# Nanobody substitutions against a Nocardioides ANTAR domain-containing protein

Target, an ANTAR domain-containing protein from Nocardioides: MAIINEKSAADLETVNTQLQRALDSRVVLEQAKGIVANAGEVNVRDAFVLLRHYARDHGRKLTDVAAEVVSRDLRSTTVLEHARARLS

Starting nanobody, numbered sequentially rather than by an antibody scheme: QVQLVESGGGLVQVGGSLRLSCVVSGSISGSFLMGWYRQAPGKRREMVADILGRSSTKYAGSVKGRFTISRDNAKKTSYLQMNNVKPEDTGVYYCRLIFPESYWGQGTQVTVSS

The predicted pose of the binder on its target:
């Protein structure tokens, strides 16, 4: 085994873990956009705006909202109707 | 830069039909929620109908079953089909782009005569 600084190996493992989490979050966001786009019959760009609007108004992270949409803990219809409730 | 132009207003007999159109022009990123509002003389402006996306619709109770909102996203156009109109439907009808940004049209007069 090559002699490597333990700090340097820990840094590489930290970066790898962070990259994997970022990729997982990106996949979940794309899945949530697809679910909302289908439910609202809107394109995925508009679905992203709806998700972001919901997250902002509830003071929540977009990735957490997206995860709840994918898990069905947050119904896509709730995200859609939020846009109406804000303006009524 | 964004303009909403209503058309199709005018005089219509009680029990008749009229179709209003609203064309959105200018550079916008999306128009997910569009609506039609109306204002009778001396009254507050009220929601008549809205449409989110292609087919998710909501109506005021006073027009449900008589009016139909629709849209053609390719033409950036919203329609309000008014059937079986009543005298209380008289007023200025406004198109509104509601979400993501709020814009109003100039309004088109609808007058229901007996």
């Amino acid at each position: 085994m090559a002699i490597i600084n333990e700090k340097s190996a820990a840094d590489l493992e930290t970066v790898n873990t962070q990259l994997q989490r970022a990729l997982d979050s990106r996949v979940v966001l794309e899945q949530a956009k697809g679910i909302v786009a289908n439910a609202g019959e809107v394109n995925v760009r508009d679905a992203f705006v709806l998700l972001r609007h919901y997250a902002r108004d509830h003071g929540r992270k977009l990735t957490d909202v997206a995860a709840e949409v994918v898990s069905r803990d947050l119904r896509s219809t709730t995200v859609l109707e939020h846009a109406r409730a804000r303006l009524s | 830069q964004v303009q909403l132009v209503e058309s199709g207003g005018g005089l219509v007999q009680v029990g008749g039909s009229l179709r209003l159109s609203c064309v959105v022009s200018g550079s916008i990123s999306g128009s997910f929620l569009m609506g039609w509002y109306r204002q009778a003389p001396g009254k507050r402006r009220e929601m008549v109908a809205d449409i989110l996306g292609r087919s998710s619709t909501k109506y005021a109770g006073s027009v449900k079953g008589r009016f139909t909102i629709s849209r053609d996203n390719a033409k950036k156009t919203s329609y309000l089909q008014m059937n079986n109109v009543k005298p209380e439907d008289t007023g200025v009808y406004y198109c509104r782009l509601i979400f993501p940004e709020s814009y109003w049209g100039q309004g088109t007069q609808v007058t229901v005569s007996s």

All structures and effects on binding described here are computed predictions, not measurements.

1. The R54→Y, P100→G mutant shows reduced predicted binding compared with the starting nanobody, which serves as the template (the best design so far). Binder R54, in CDR2, forms a salt bridge with target E41, while P100, in CDR3, grazes target V49 and R86. Tyrosine has no charge to offer E41, and glycine may loosen a loop that proline holds stiff. The mutant cannot be placed reliably on the target, and either substitution could be responsible.

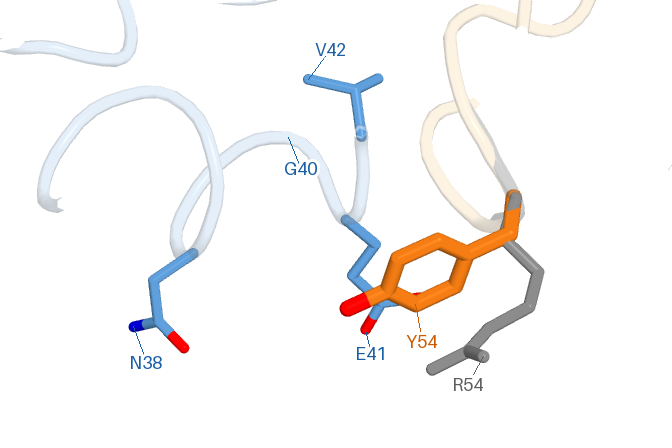
R54→Y, overlaid on the template's pose, with the old side chain in gray, the new one in orange and target N38, G40, E41 and V42 in blue. Only one of the repeated predictions is pictured each time, with dashes for its possible hydrogen bonds; a bond that most other predictions lack is treated as absent in the text.

2. If P100→L were made alone, binding would probably be compromised. Binder P100 only brushes target V49 and R86, so a longer hydrophobic side chain could in principle add packing, but no dependable binding mode emerges. Proline may matter more for the shape it gives CDR3 than for what it touches.

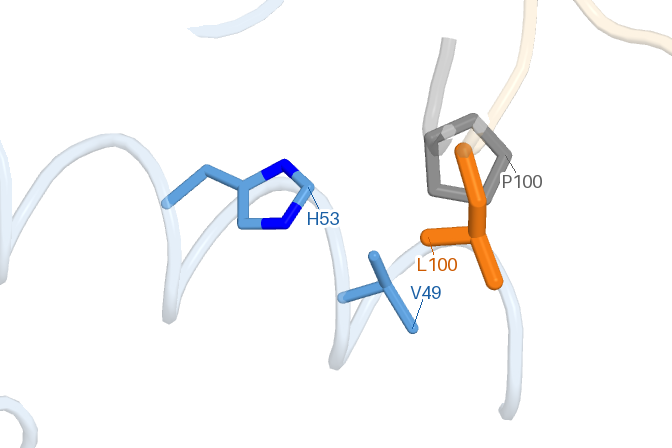
P100→L beside target V49 and H53.

3. The change T57→E is predicted to loosen the binder's hold. Binder T57, in CDR2, makes only glancing contact with target R84. Glutamate could pair with that arginine, but the mutant's placement is too uncertain to show whether it does. Target R84 already has a salt bridge with binder D50, and another acid nearby may disturb that arrangement.

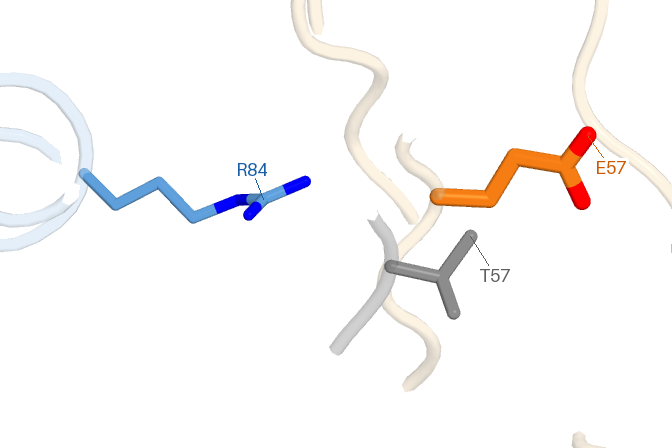
T57→E beside target R84.

4. With G53→W in place, the nanobody is expected to bind worse. Binder G53, in CDR2, lies lightly against target G40, E41 and V42, where a helix gives way to a loop. The mutant has no trustworthy pose. A likely explanation is that this close approach leaves no room for an indole ring, or that the CDR2 turn needs the backbone freedom of glycine.

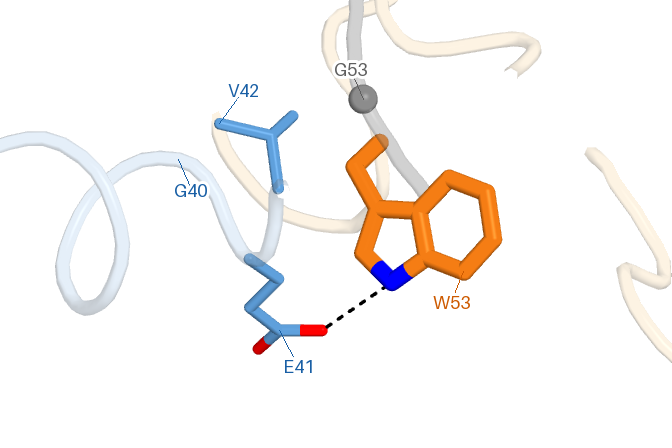
G53→W with target G40, E41 and V42.

5. For S55→R with F99→L, the prediction is weakened binding relative to the template. Binder S55, in CDR2, hydrogen-bonds to target E41, and F99, in CDR3, rests against the helical target residues V49, L50, H53 and A83. Arginine complements E41 in charge but may be too long for the site, while leucine would probably cover less of the patch than an aromatic ring. The mutant's contacts are unresolved, and the two effects cannot be separated.

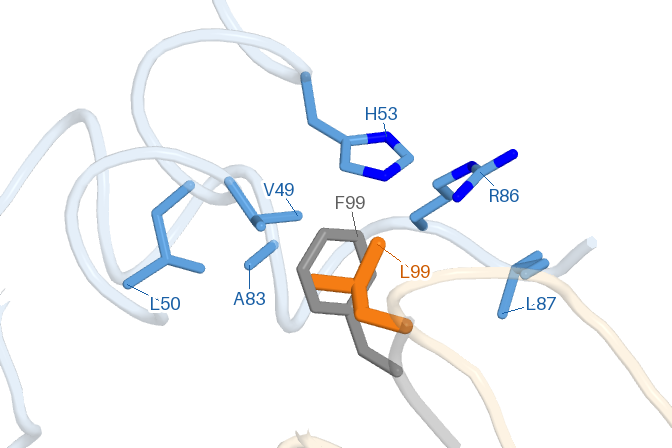
F99→L among target V49, L50, H53, A83, R86 and L87.

6. The G30→S, S31→T mutant shows improved predicted binding. Neither CDR1 position has a consistent target contact in the template. Afterwards, binder S30 just reaches target D46 and T31 still has no steady partner, so the contacts explain little of the gain. Replacing glycine and adding a β-branched residue may steady the loop, though neither substitution is tested alone. Both are carried into the new template.

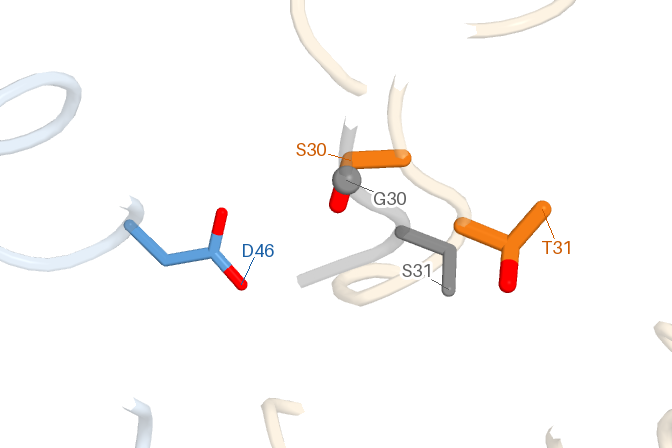
G30→S and S31→T with target D46.

7. If L52→N were made, binding would probably be severely compromised. In the template, L52 of CDR2 nestles against target G40, L80 and R84. Asparagine is close to leucine in size but polar, and the mutant finds no well-defined position on the target. Burying an amide presumably costs hydrogen bonds to water that this site cannot replace.

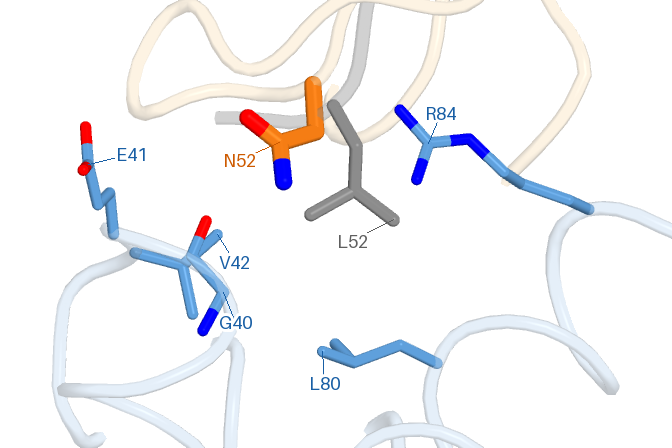
L52→N, overlaid on the template's pose, with target G40, E41, V42, L80 and R84.

8. The change L52→Q gives a looser predicted hold on the target. Again, the binder leucine's packing against target G40, L80 and R84 gives way to an uncertain pose. The loss is smaller than with asparagine, perhaps because the extra methylene of glutamine retains some nonpolar reach.

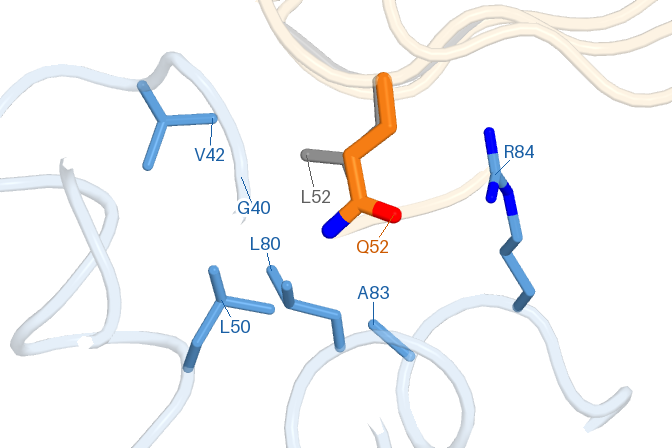
L52→Q with target G40, V42, L50, L80, A83 and R84.

9. With L52→S in place, the nanobody is expected to bind far worse. Serine is both polar and too short to fill the space leucine occupies between target G40, L80 and R84, and no reliable complex is modelled. Three polar replacements of different lengths all lose ground, which suggests that the site needs hydrophobic bulk. The template keeps L52.

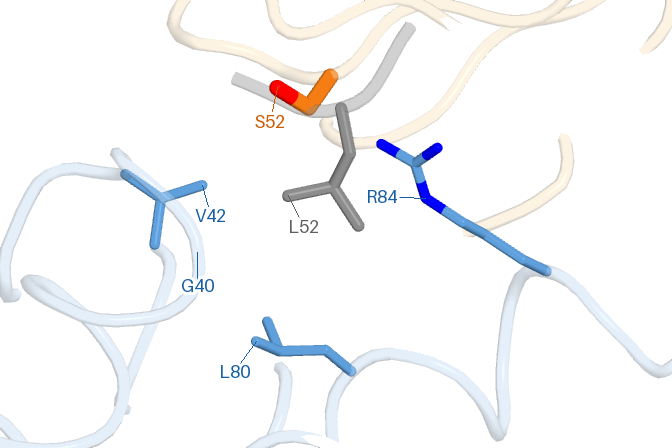
L52→S with target G40, V42, L80 and R84.

10. For D50→L, computed binding is greatly weakened relative to the template. Binder D50, in CDR2, lies against target R84 and forms a salt bridge with it. Leucine has a similar branched outline without the charge, and the mutant's position on the target is undetermined. The charge pairing therefore seems to be what matters, even though neighbouring binder position 52 favors a nonpolar side chain.

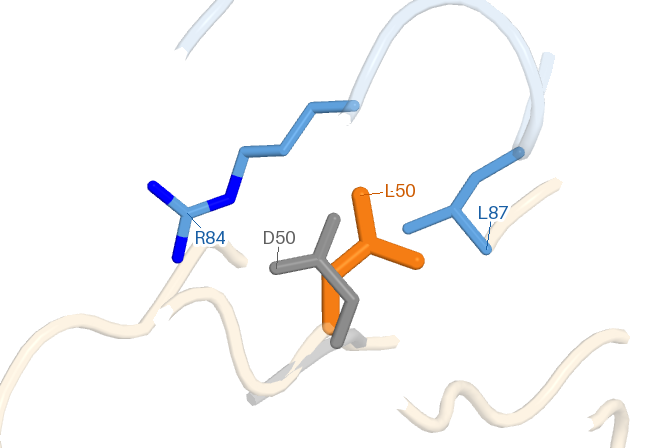
D50→L, overlaid on the template's pose, with target R84 and L87.

11. The I98→M mutant shows improved binding in the prediction. This CDR3 residue leans on target L87 both before and after, but the binder's pose shifts. Binder S29 gains a hydrogen bond to target D46, and binder F32 leaves D46 and picks up target V42 and L80. Hydrogen bonds from binder S55 to target E41 and from binder R96 to the backbone of target L87 are lost. The longer, more flexible methionine may let the whole interface settle better while keeping hold of L87. M98 joins the template.

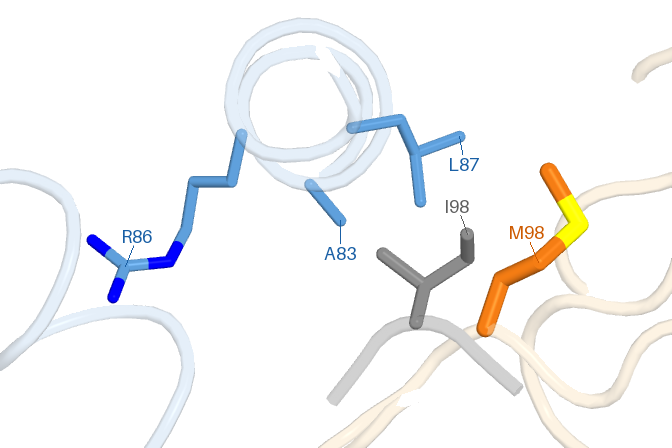
I98→M with target A83, R86 and L87.

12. If F32→I were made, binding would probably be greatly improved. Binder F32, in CDR1, contacts target V42, L50 and L80, whereas I32 sits on D46, V49 and L50, along the face of a target helix. CDR2 also engages further: binder R54 makes a backbone-to-backbone hydrogen bond with target E41, binder S55 regains its bond to E41, and binder K58 forms a salt bridge with target E81. In exchange, the binder loses hydrogen bonds from S29 to target D46 and from S56 to target E81, along with the packing of L33 against target A83. The smaller side chain appears to fit the helix in a way that lets CDR2 seat well. I32 is carried forward.

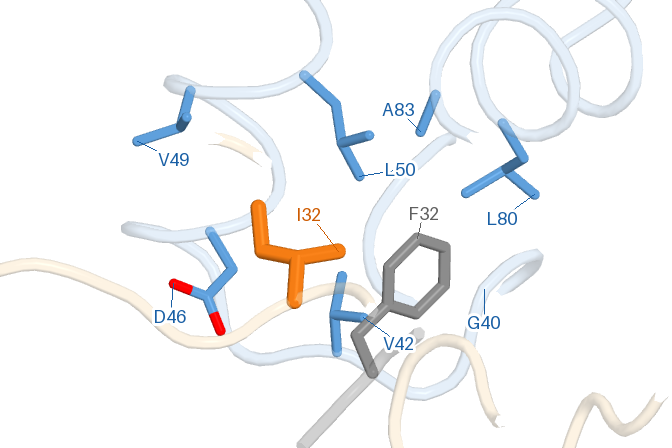
F32→I with target G40, V42, D46, V49, L50, L80 and A83.

13. The change S29→D leaves the predicted hold about the same, neither tighter nor looser. Binder S29, in CDR1, has no lasting target contact in this template, while D29 lies against target R45 and forms a salt bridge with it. An ion pair at the rim of an interface may only repay the cost of shedding water and ordering the side chains. The template keeps S29.

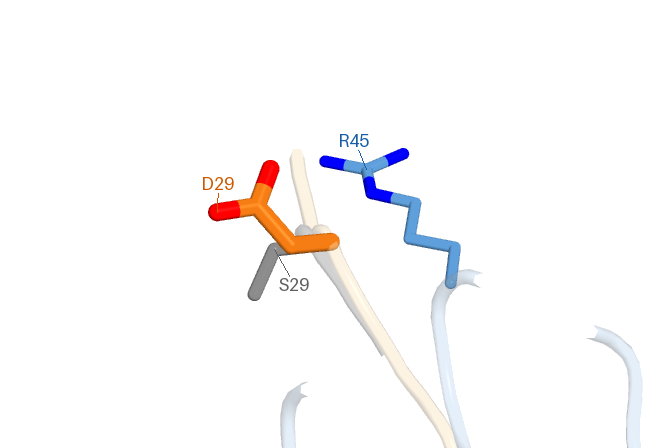
S29→D beside target R45.

14. With I32→N and F99→M in place, the nanobody is expected to bind far worse. In the template, I32 covers target D46, V49 and L50, and F99 covers target L50, H53, A83 and R86, so both bear on L50. The mutant yields no credible pose. Adding a polar amide and removing an aromatic ring probably undermines this shared, largely hydrophobic patch, though the part each substitution plays is unknown.

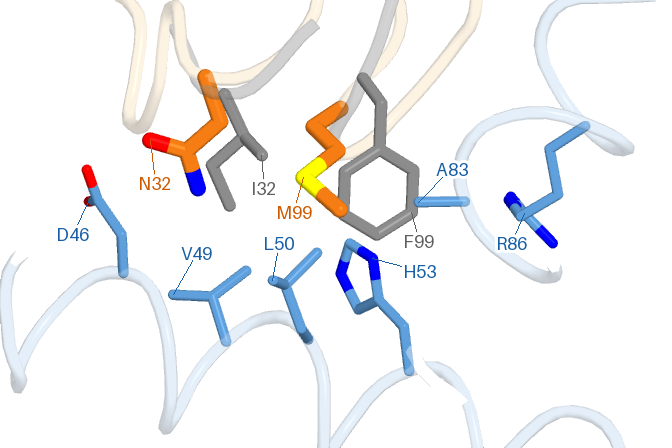
I32→N and F99→M with target D46, V49, L50, H53, A83 and R86.

15. For G53→R with R54→K, predicted binding is much weaker than the template's. Binder R53 reaches further than glycine, packing against target V42 and forming a salt bridge with target D46, and binder F99 gains contact with target V49. However, binder K54 only skims target E41, without the backbone hydrogen bond that R54 makes. The added contacts may come at the cost of the close backbone fit of CDR2. That would agree with the outcome of G53→W, but a contribution from R54→K cannot be excluded.

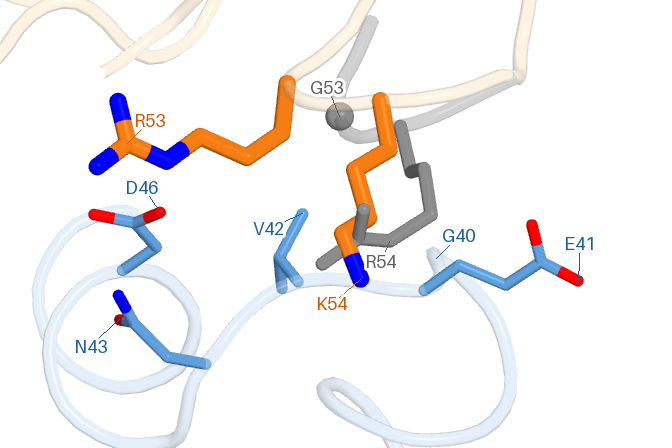
G53→R and R54→K with target G40, E41, V42, N43 and D46.

16. The I32→L mutant shows sharply reduced predicted binding. Leucine keeps the contacts with target D46, V49 and L50 and adds V42, yet the backbone hydrogen bond between binder R54 and target E41 disappears. Since the two side chains are isomers, shape is the likely cause. Both leucine and the F32 of the preceding template touch V42 in complexes lacking that bond, which suggests that β-branched isoleucine leaves CDR2 better placed to approach the target loop.

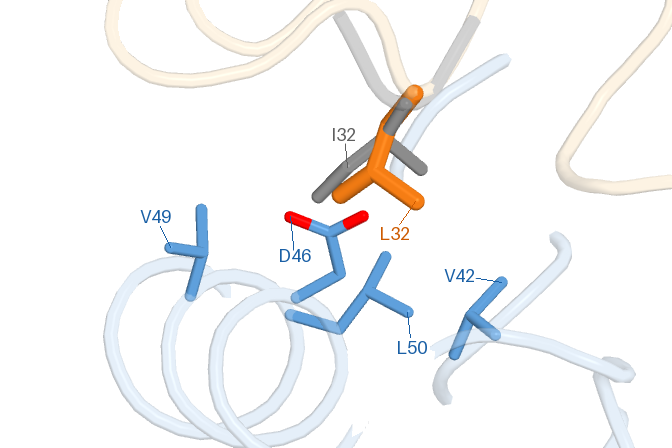
I32→L with target V42, D46, V49 and L50.

17. If K58→N were made, binding would probably be little affected. Binder K58, in CDR2, forms a salt bridge with target E81 but also lies against the like-charged target R84. Asparagine keeps the R84 contact while giving up both the attraction and the repulsion, which may roughly cancel. The template keeps K58.

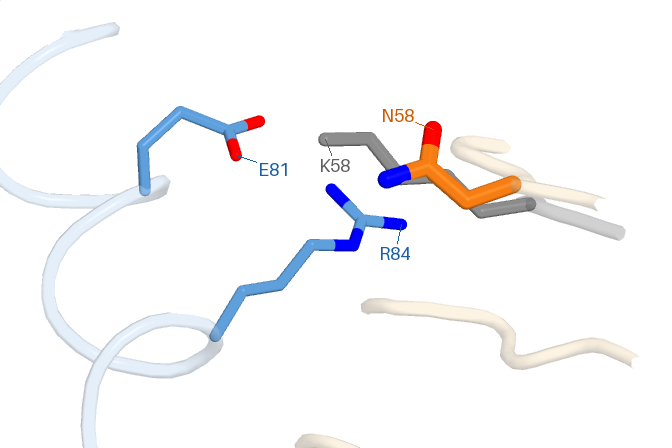
K58→N with target E81 and R84.

The best design is mutant 12, which carries G30→S, S31→T, F32→I and I98→M. It is predicted to bind far better than the starting nanobody, and its interface is modelled with confidence.

Final sequence: QVQLVESGGGLVQVGGSLRLSCVVSGSISSTILMGWYRQAPGKRREMVADILGRSSTKYAGSVKGRFTISRDNAKKTSYLQMNNVKPEDTGVYYCRLMFPESYWGQGTQVTVSS

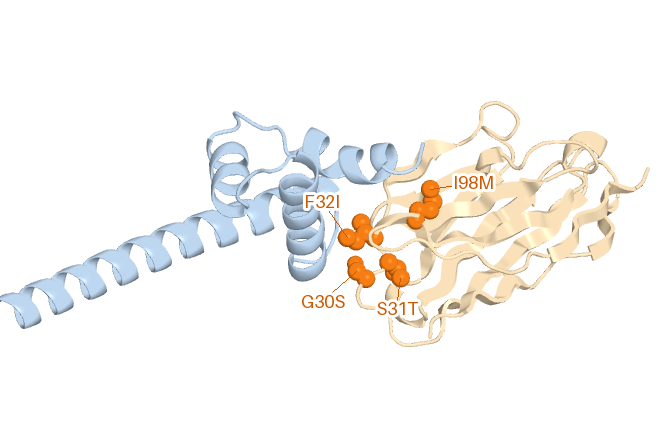
The whole final complex, with the target in pale blue, the binder in pale orange and the side chains that differ from the start as orange spheres.

The predictions favor a binder that covers the target's helical surface with well-fitted hydrophobic side chains. Binder position 32 does best with isoleucine, against target D46, V49 and L50. Position 52 favors leucine over polar residues, against target L80 and R84, and position 98 favors methionine over isoleucine, against target L87. Binder F99 spans target L50, H53, A83 and R86 and is best left aromatic, although it is only ever replaced alongside another substitution.

The favored polar contacts centre on target R84 and E41. R84 takes an acidic partner at binder position 50 and hydrogen bonding from binder S56. E41 bonds to binder S55 and the backbone of binder R54. Binder G53 and P100 appear to preserve useful loop shapes, and the binder's S30 and T31 are favored as a pair, with S30 hydrogen-bonding to target D46 in the final model.

The predictions argue against polar residues at binder position 52, loss of the charge at 50, bulk at 53, glutamate at 57, and leucine at 32 or 100. Salt bridges from binder positions 29 and 58 make little predicted difference, and extra contacts are not favored where they come with the loss of the backbone bond between CDR2 and target E41.